# Changing a minibinder against a peptidase M17 N-terminal domain protein

The target is a Desulfuromonadales protein containing a peptidase M17 leucyl aminopeptidase N-terminal domain, and its sequence may cover just one domain: MSQVRLLDLPADRMDGEVVAALFFQDERPLQGPAALLDWRLGDPLTRALVGGGSRGRAGEHLLVGNNGKLNSDWALFVGGGSWHGLGPETYRSLVDHVLQVCRNAGFRRIALCLAPLAGMRPADLEAMVNQSLQQLDFPGCECLLSLETI

The starting design is a 73-residue minibinder: MEKIEFKDFTIFIEKDGGDLIIKVRPKDAEDDDEKNPFLIIIIFNDDESLEKIMEIFQKFINFALLNLKKFLQ

Predicted structure:
């Protein structure tokens, strides 16, 4: 059975095979956990955004190997589209997508860093992630959830 | 920089400061797409073994391309 645990840690201190965060096309400069991870890794995401290799659209993925600055082996940045006007159904689909990518890549210990939508409580996010893991039939997954913005 | 073309997508392989970078984008016929952005960018540091690189590349690319079809509709 999959297990979700909420931790009070910033993204760069999360311990997983992968630490995942969303980034959005209308958030400039980068904010939240994606910005922290990017900064620790030496700005690979920022360089892709400035150079036009990435925009933050849904379906974009940047996977970066840890260079010794993170507590996770890999950092996964997933494009979420537009942050403004983002609704609960699309947000759930993004969470589902991130977890599907991690499962298919063979990651079992996943640190997931999320910024809640307005009105979402930490328990709502924890329940959402747990439901997604059950639906994906992701046995043996350990998902550590971080809601810190820094 | 190496470039590998398939029917529906192109894979770019380059090195930058010791890192191996693999990028993937759809093959669009339209100029308005401008081959920007990439759907997938993977950055391997220079300590990664070839076996690990191929493992991650194969699994991650397969799944991401499956989701490409969803986003193109």
């Amino acid at each position: 059975m999959s297990q979700v645990r909420l931790l009070d840690l910033p993204a760069d201190r999360m311990d997983g095979e992968v630490v995942a965060a969303l980034f959005f096309q209308d958030e400039r400069p980068l904010q939240g956990p994606a910005a922290l991870l990017d900064w620790r890794l030496g700005d690979p995401l920022t360089r892709a955004l400035v150079g036009g290799g990435s925009r933050g659209r849904a379906g974009e993925h940047l996977l970066v190997g840890n260079n010794g600055k993170l507590n996770s082996d890999w950092a996964l940045f997933v494009g979420g589209g537009s942050w403004h006007g983002l609704g609960p159904e699309t947000y759930r689909s993004l969470v589902d997508h991130v977890l599907q990518v991690c499962r298919n890549a063979g990651f079992r210990r996943i640190a997931l860093c999320l910024a809640p939508l307005a009105g979402m409580r930490p328990a709502d996010l924890e329940a959402m992630v747990n439901q997604s893991l059950q639906q994906l039939d992701f046995p043996g997954c350990e998902c550590l959830l971080s809601l810190e913005t820094i | 920089m190496e470039k590998i073309e398939f029917k529906d997508f192109t894979i770019f392989i380059e090195k930058d400061g010791g890192d191996l970078i693999i990028k993937v984008r759809p093959k669009d016929a339209e100029d308005d797409d401008e081959k920007n952005p990439f759907l997938i960018i993977i950055i391997f540091n220079d300590d990664e073994s070839l076996e690990k690189i191929m493992e991650i590349f194969q699994k991650f690319i397969n799944f991401a391309l499956l989701n490409l079809k969803k986003f193109l509709q």

The site centres on a target strand running from E60 to G65. Around it lie a loop from G52 to G59, the strand residue W74, and a helix bearing H97, V101, N104 and A105. The binder pairs its own strand, residues 39 to 44, with the target's and sets a helix alongside.

All structures and binding effects here are predictions, and none has been measured. Each variant is built on, and compared with, the best design so far.

## I42Y + N67T

Binder I42 rests on target L63, while binder N67 grazes target H97 and Q100. Does I42Y + N67T make a better or a worse binder?

Worse, by prediction, so it is set aside. The binder docks differently, with Y42 against target P44 and V64 and hydrogen-bonded to target R47. Tyrosine may be too bulky for the original spot, though N67T could contribute.

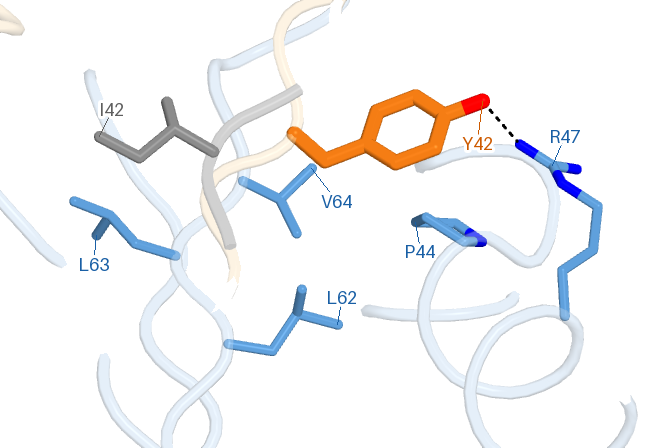
I42Y near target P44, R47, L63 and V64, with the old side chain gray, the new one orange and target residues blue. In every panel, a dashed line is a polar contact in that particular model; the discussion ignores those that don't recur across predictions.

## L39I + F71Y

Binder L39 makes backbone hydrogen bonds to target H61, and binder F71 lies against target A58, G59 and H97. Is L39I + F71Y a gain, a loss or a wash?

A predicted wash, and it is not kept. I39 preserves the backbone bonds. Y71 hydrogen-bonds to target H97 but leaves A58, perhaps an even trade.

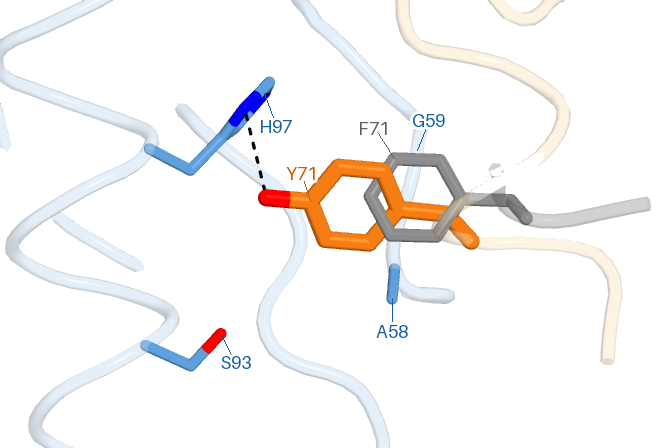
F71Y with target A58, G59 and H97.

## L39H + E48Y

Binder L39 pairs with target H61, and binder E48 leans on target W74. Would L39H + E48Y disrupt binding?

No, predicted binding stays about the same, and the starting design stands. H39 keeps the pairing and touches target G59, while Y48 still meets W74. Both positions seem to have some latitude.

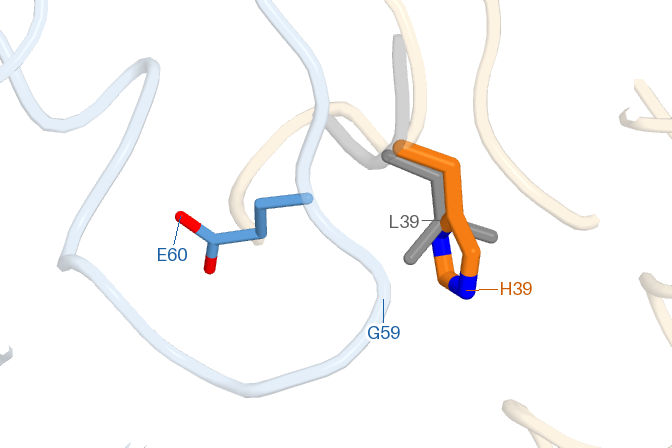
L39H beside target G59 and E60.

## I43T + K70D

Binder I43 covers target L62 and V64 and pairs with the backbone of L63 and G65. Binder K70 brushes target Q100. Does I43T + K70D help or hurt?

It hurts predicted binding badly and is dropped. The binder moves, T43 trades its pairing for contact with target W74, and D70 has no lasting partner. Threonine probably covers the hydrophobic patch poorly, but the charge reversal at 70 may also matter.

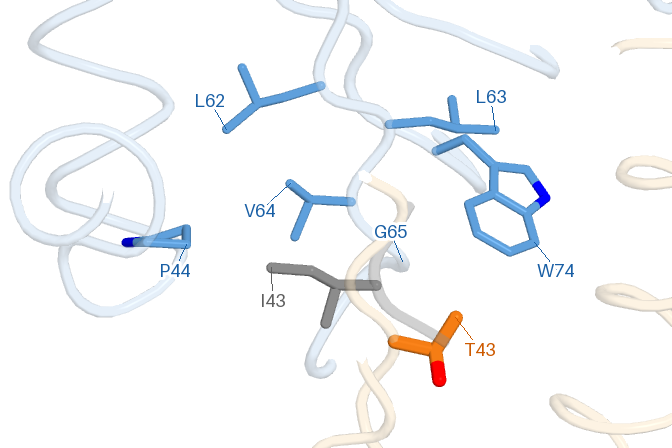
I43T among target L62, L63, V64, G65 and W74.

## P37W + F60H

Binder P37 sits against target S54, R55, R57 and E60. Binder F60 nestles among target H61, L63, L76 and V101. Gain, loss or wash for P37W + F60H?

A large predicted loss, so neither is kept. The binder shifts, W37 finds no stable contact, and H60 ends up by target G65 and W74. A polar histidine likely suits that mostly hydrophobic pocket poorly, and tryptophan may not fit against the loop.

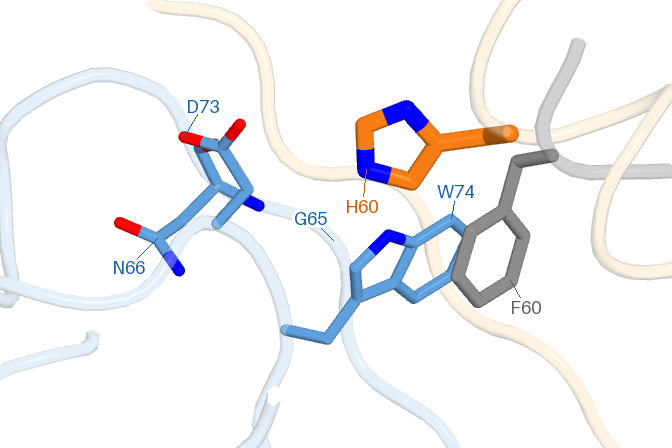
F60H with target G65, N66 and W74.

## D19K + L39K

Binder D19 has no regular target partner, and binder L39 holds target H61 through its backbone. Would D19K + L39K weaken binding?

No, it enhances predicted binding and becomes the best design so far. K39 keeps the H61 bonds, hydrogen-bonds to the backbone of target G53 and G59, and lies along target E60, despite the like charge of target R57 nearby. As the binder resettles, its D33 bonds to target R57 and its E34 forms a salt bridge with target R55.

Lysine's long reach and charged tip plausibly engage the loop in a way leucine, isoleucine and histidine do not. K19 stays off the target, though an indirect effect is possible.

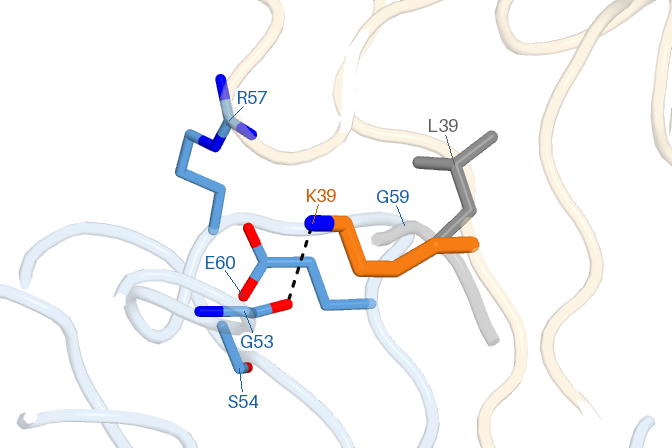
L39K with target G53, R57, G59 and E60.

## I56V + F71L

Binder I56 touches target W74, and binder F71 now only skims target G59. Is the binder better or worse with I56V + F71L?

The prediction is worse, and both changes are discarded. V56 still reaches W74, while L71 drifts clear of the target. Smaller side chains may leave the helix less snug.

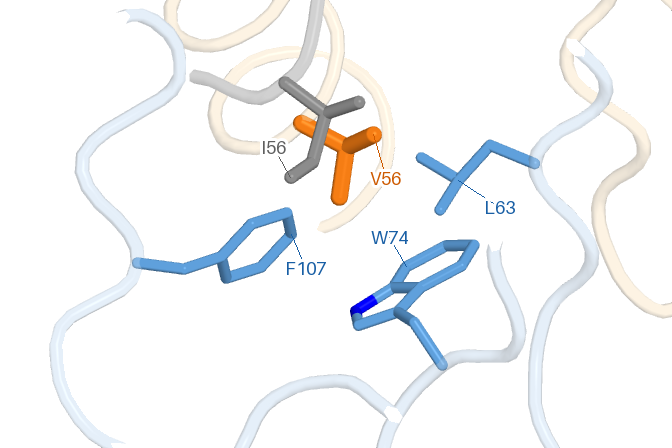
I56V near target L63, W74 and F107.

## F44D + F71H

Binder F44 lies against target W74, and binder F71 is in light contact with target G59. Does F44D + F71H come out ahead, behind or level?

Far behind in the prediction, and it goes no further. No reliable bound arrangement emerges, so new contacts cannot be read. Replacing W74's aromatic partner with a small charged group is a likely cost, though F71H is not cleared.

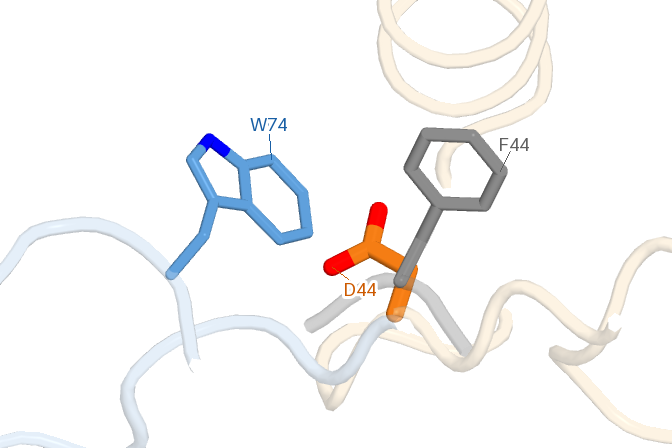
F44D beside target W74.

## F38A + F60L

Binder F38 now rests on target H61, and binder F60 on target L63, V101 and A105. Would F38A + F60L disrupt binding?

Yes, predicted binding falls sharply, and the variant is rejected. The binder slides, A38 only grazes target G53 and E60, and L60 loses its hold. With both histidine and leucine faring badly at 60, the pocket may need a large nonpolar ring, although neither change comes alone.

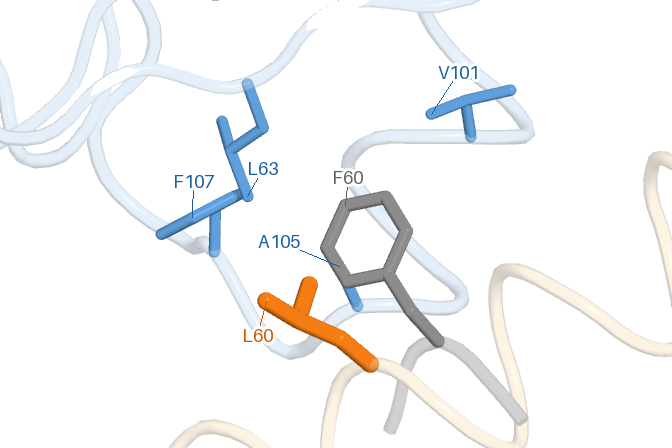
F60L facing target L63, V101, A105 and F107.

## I41G + K70V

Binder I41 pairs with target H61 and L63 and covers L62, while binder K70 brushes target Q100. Does I41G + K70V improve or worsen the binder?

It is predicted to be far worse and is not adopted. G41 keeps the backbone bonds but leaves L62 uncovered, and V70 makes no lasting contact. Binder D33, E34 and P37 lose contacts with the target loop. Glycine probably both removes packing and loosens the strand.

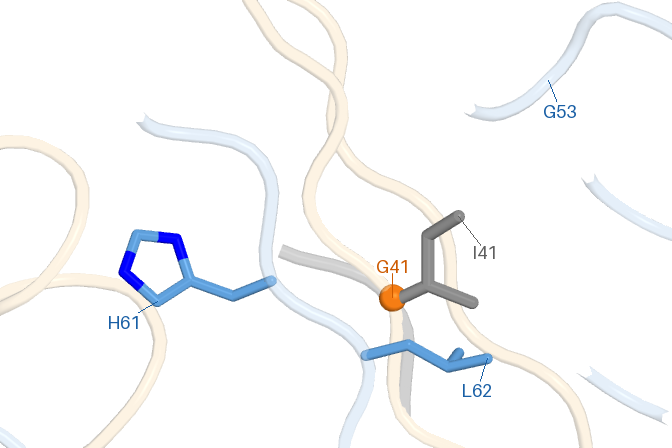
I41G with target G53, H61 and L62.

## D31E + I42L

Binder D31 just reaches target G52 and G53, and binder I42 rests on target L63. Is D31E + I42L a gain, a loss or a wash?

A predicted gain, making this the best design so far, with D19K + L39K retained. E31 settles against target G53 and L42 stays on L63. Binder I56 adds target L63 and F107, and binder E48 meets target W74, though binder I43 leaves target L62. Glutamate's extra length and leucine's different branching may each improve the fit.

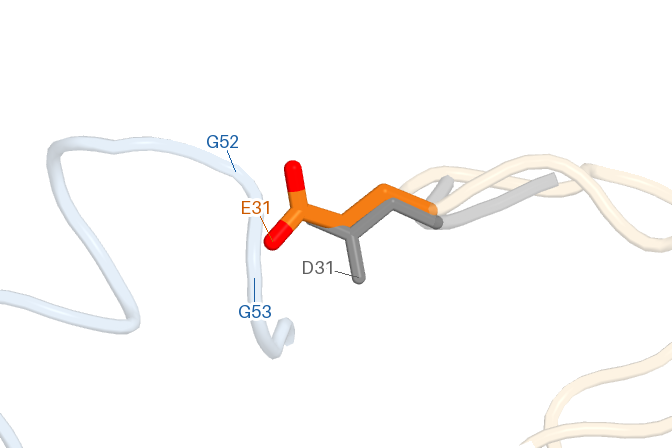
D31E next to target G52 and G53.

## E31Q + F63S

Binder E31 touches target G53, and binder F63 spans target H61, H97, V101 and N104. Would E31Q + F63S impair binding?

Yes, severely in the prediction, so it is dropped. S63 reaches only N104 and Q31 disengages. The binder shifts, losing the bonds from its D33 and E34 to target R57 and R55. Serine is probably too small to bridge the target's strand and helix.

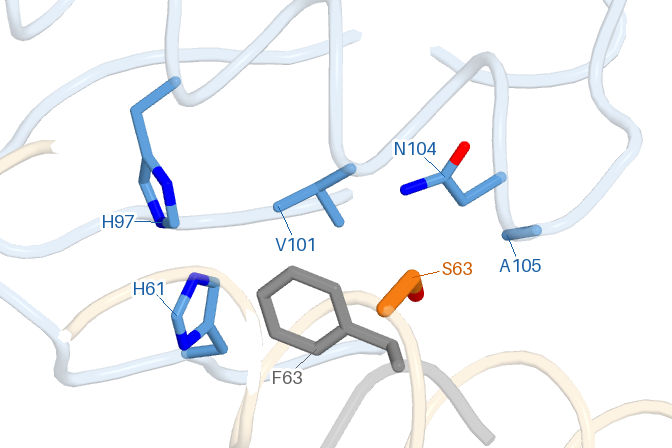
F63S with target H61, H97, V101 and N104.

## F38L + I40Y

Binder F38 and I40 both lean on target H61. Better or worse with F38L + I40Y?

Much worse, by prediction, and the pair is left behind. Y40 stays on H61, but L38 comes away from it, as does binder F63. The tyrosine may crowd this cluster just as it loses a ring at 38.

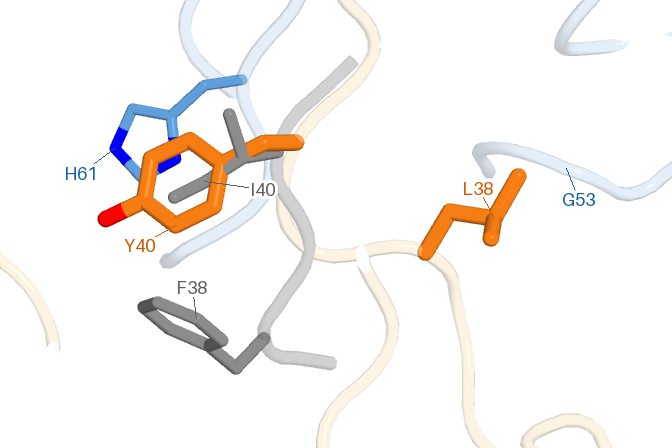
F38L + I40Y near target G53 and H61.

## F38L + F57V

Binder F38 rests on target H61, whereas binder F57 has no consistent target contact. Does F38L + F57V gain, lose or break even?

It loses in the prediction and is not kept. L38 only skims target G59 and H61, V57 stays off the target, and binder I56 leaves target L63. Every variant lacking F38 fares worse, which suggests its ring matters, although F57V could also disturb the binder's own fold.

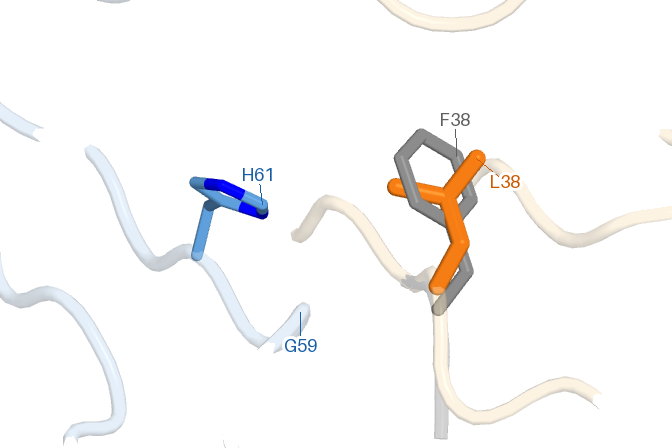
F38L beside target G59 and H61.

## I41L + F63N

Binder I41 pairs with target H61 and L63 and covers L62. Binder F63 bridges target H61 and the helix at H97, V101 and N104. Would I41L + F63N disrupt binding?

Yes, predicted binding suffers greatly, and the variant is discarded. L41 keeps the same partners, while N63 holds none. Binder E31, D33 and E34 also lose contacts with the target loop. As with serine, a smaller polar residue at 63 is the likelier cause.

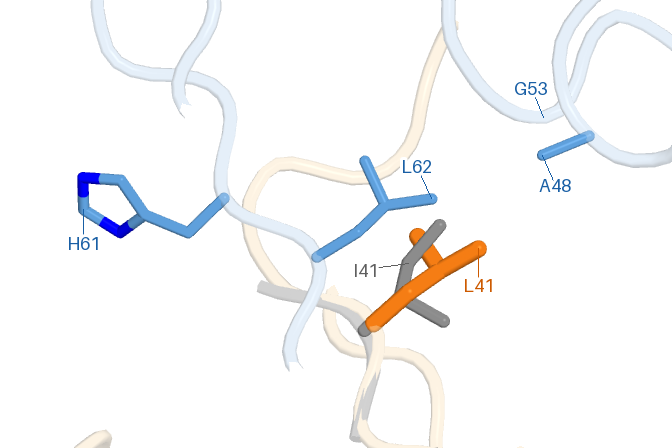
I41L with target G53, H61 and L62.

## A29D + E34P

Binder A29 sits clear of the target, and binder E34 forms a salt bridge with target R55. Does A29D + E34P make a better or a worse binder?

A worse one, as modelled, so it is set aside. Neither new residue engages the target, and binder E31, D33 and F38 lose contacts while binder P37 gains some. Proline removes the charge and restricts the backbone, which may reshape this binder loop.

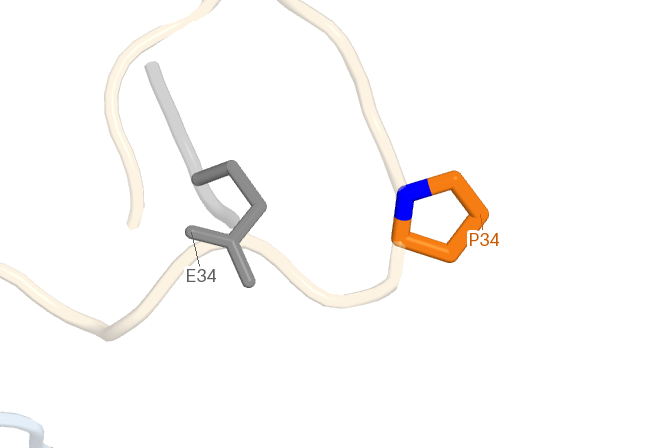
E34P, with no target residue close enough to draw.

## L42D + K52Q

Binder L42 lies on target L63, and binder K52 against target W74. Gain, loss or wash for L42D + K52Q?

A heavy predicted loss, and neither change is kept. The model finds no trustworthy way to dock this variant. Burying aspartate against L63 is probably costly, and aspartate also favors strands poorly, but K52Q's share is unknown.

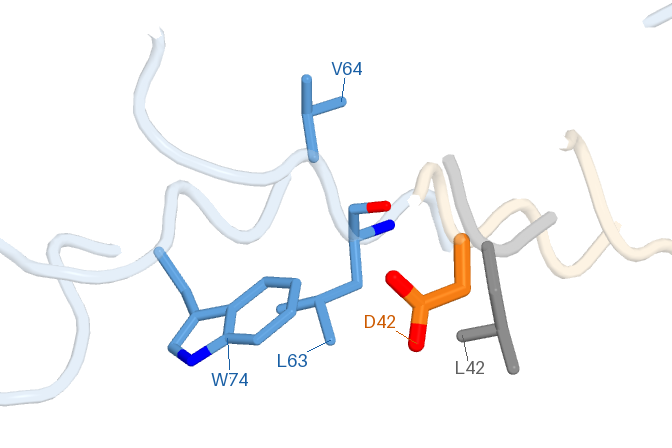
L42D, overlaid on the earlier design's position, with target L63, V64 and W74.

## What does this target want from a binder?

The best design overall carries D19K + D31E + L39K + I42L and is predicted to bind far better than the start, with a confidently modelled interface: MEKIEFKDFTIFIEKDGGKLIIKVRPKDAEEDDEKNPFKIILIFNDDESLEKIMEIFQKFINFALLNLKKFLQ

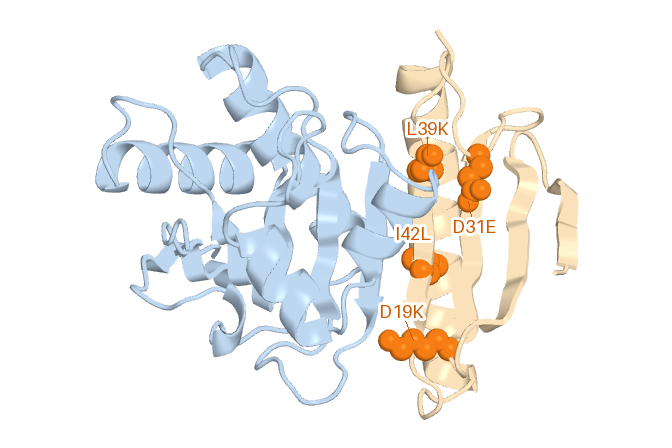
The whole final complex, with the target pale blue, the binder pale orange and the changed side chains as orange spheres.

Because the changes come in pairs, preferences at single positions remain inferences. The predictions favor a binder strand that pairs with the target backbone from G59 to G65 and covers target L62, L63 and V64 with aliphatic side chains: I41, L42 and I43. Lysine at binder position 39 extends that hold into the target loop.

They also favor large hydrophobic rings: binder F38 on target H61, F44 on target W74, and F60 and F63 between the target's strand and helix. Binder I56 fills in beside target L63, W74 and F107, and an aromatic F or Y seems acceptable at binder position 71. An acidic binder loop, E31 to E34, complements the target around G53, R55 and R57.

The predictions disfavor shrinking those rings, putting glycine or polar residues in the strand's hydrophobic middle, adding bulky tyrosine at binder position 40 or 42, and placing proline in the acidic loop.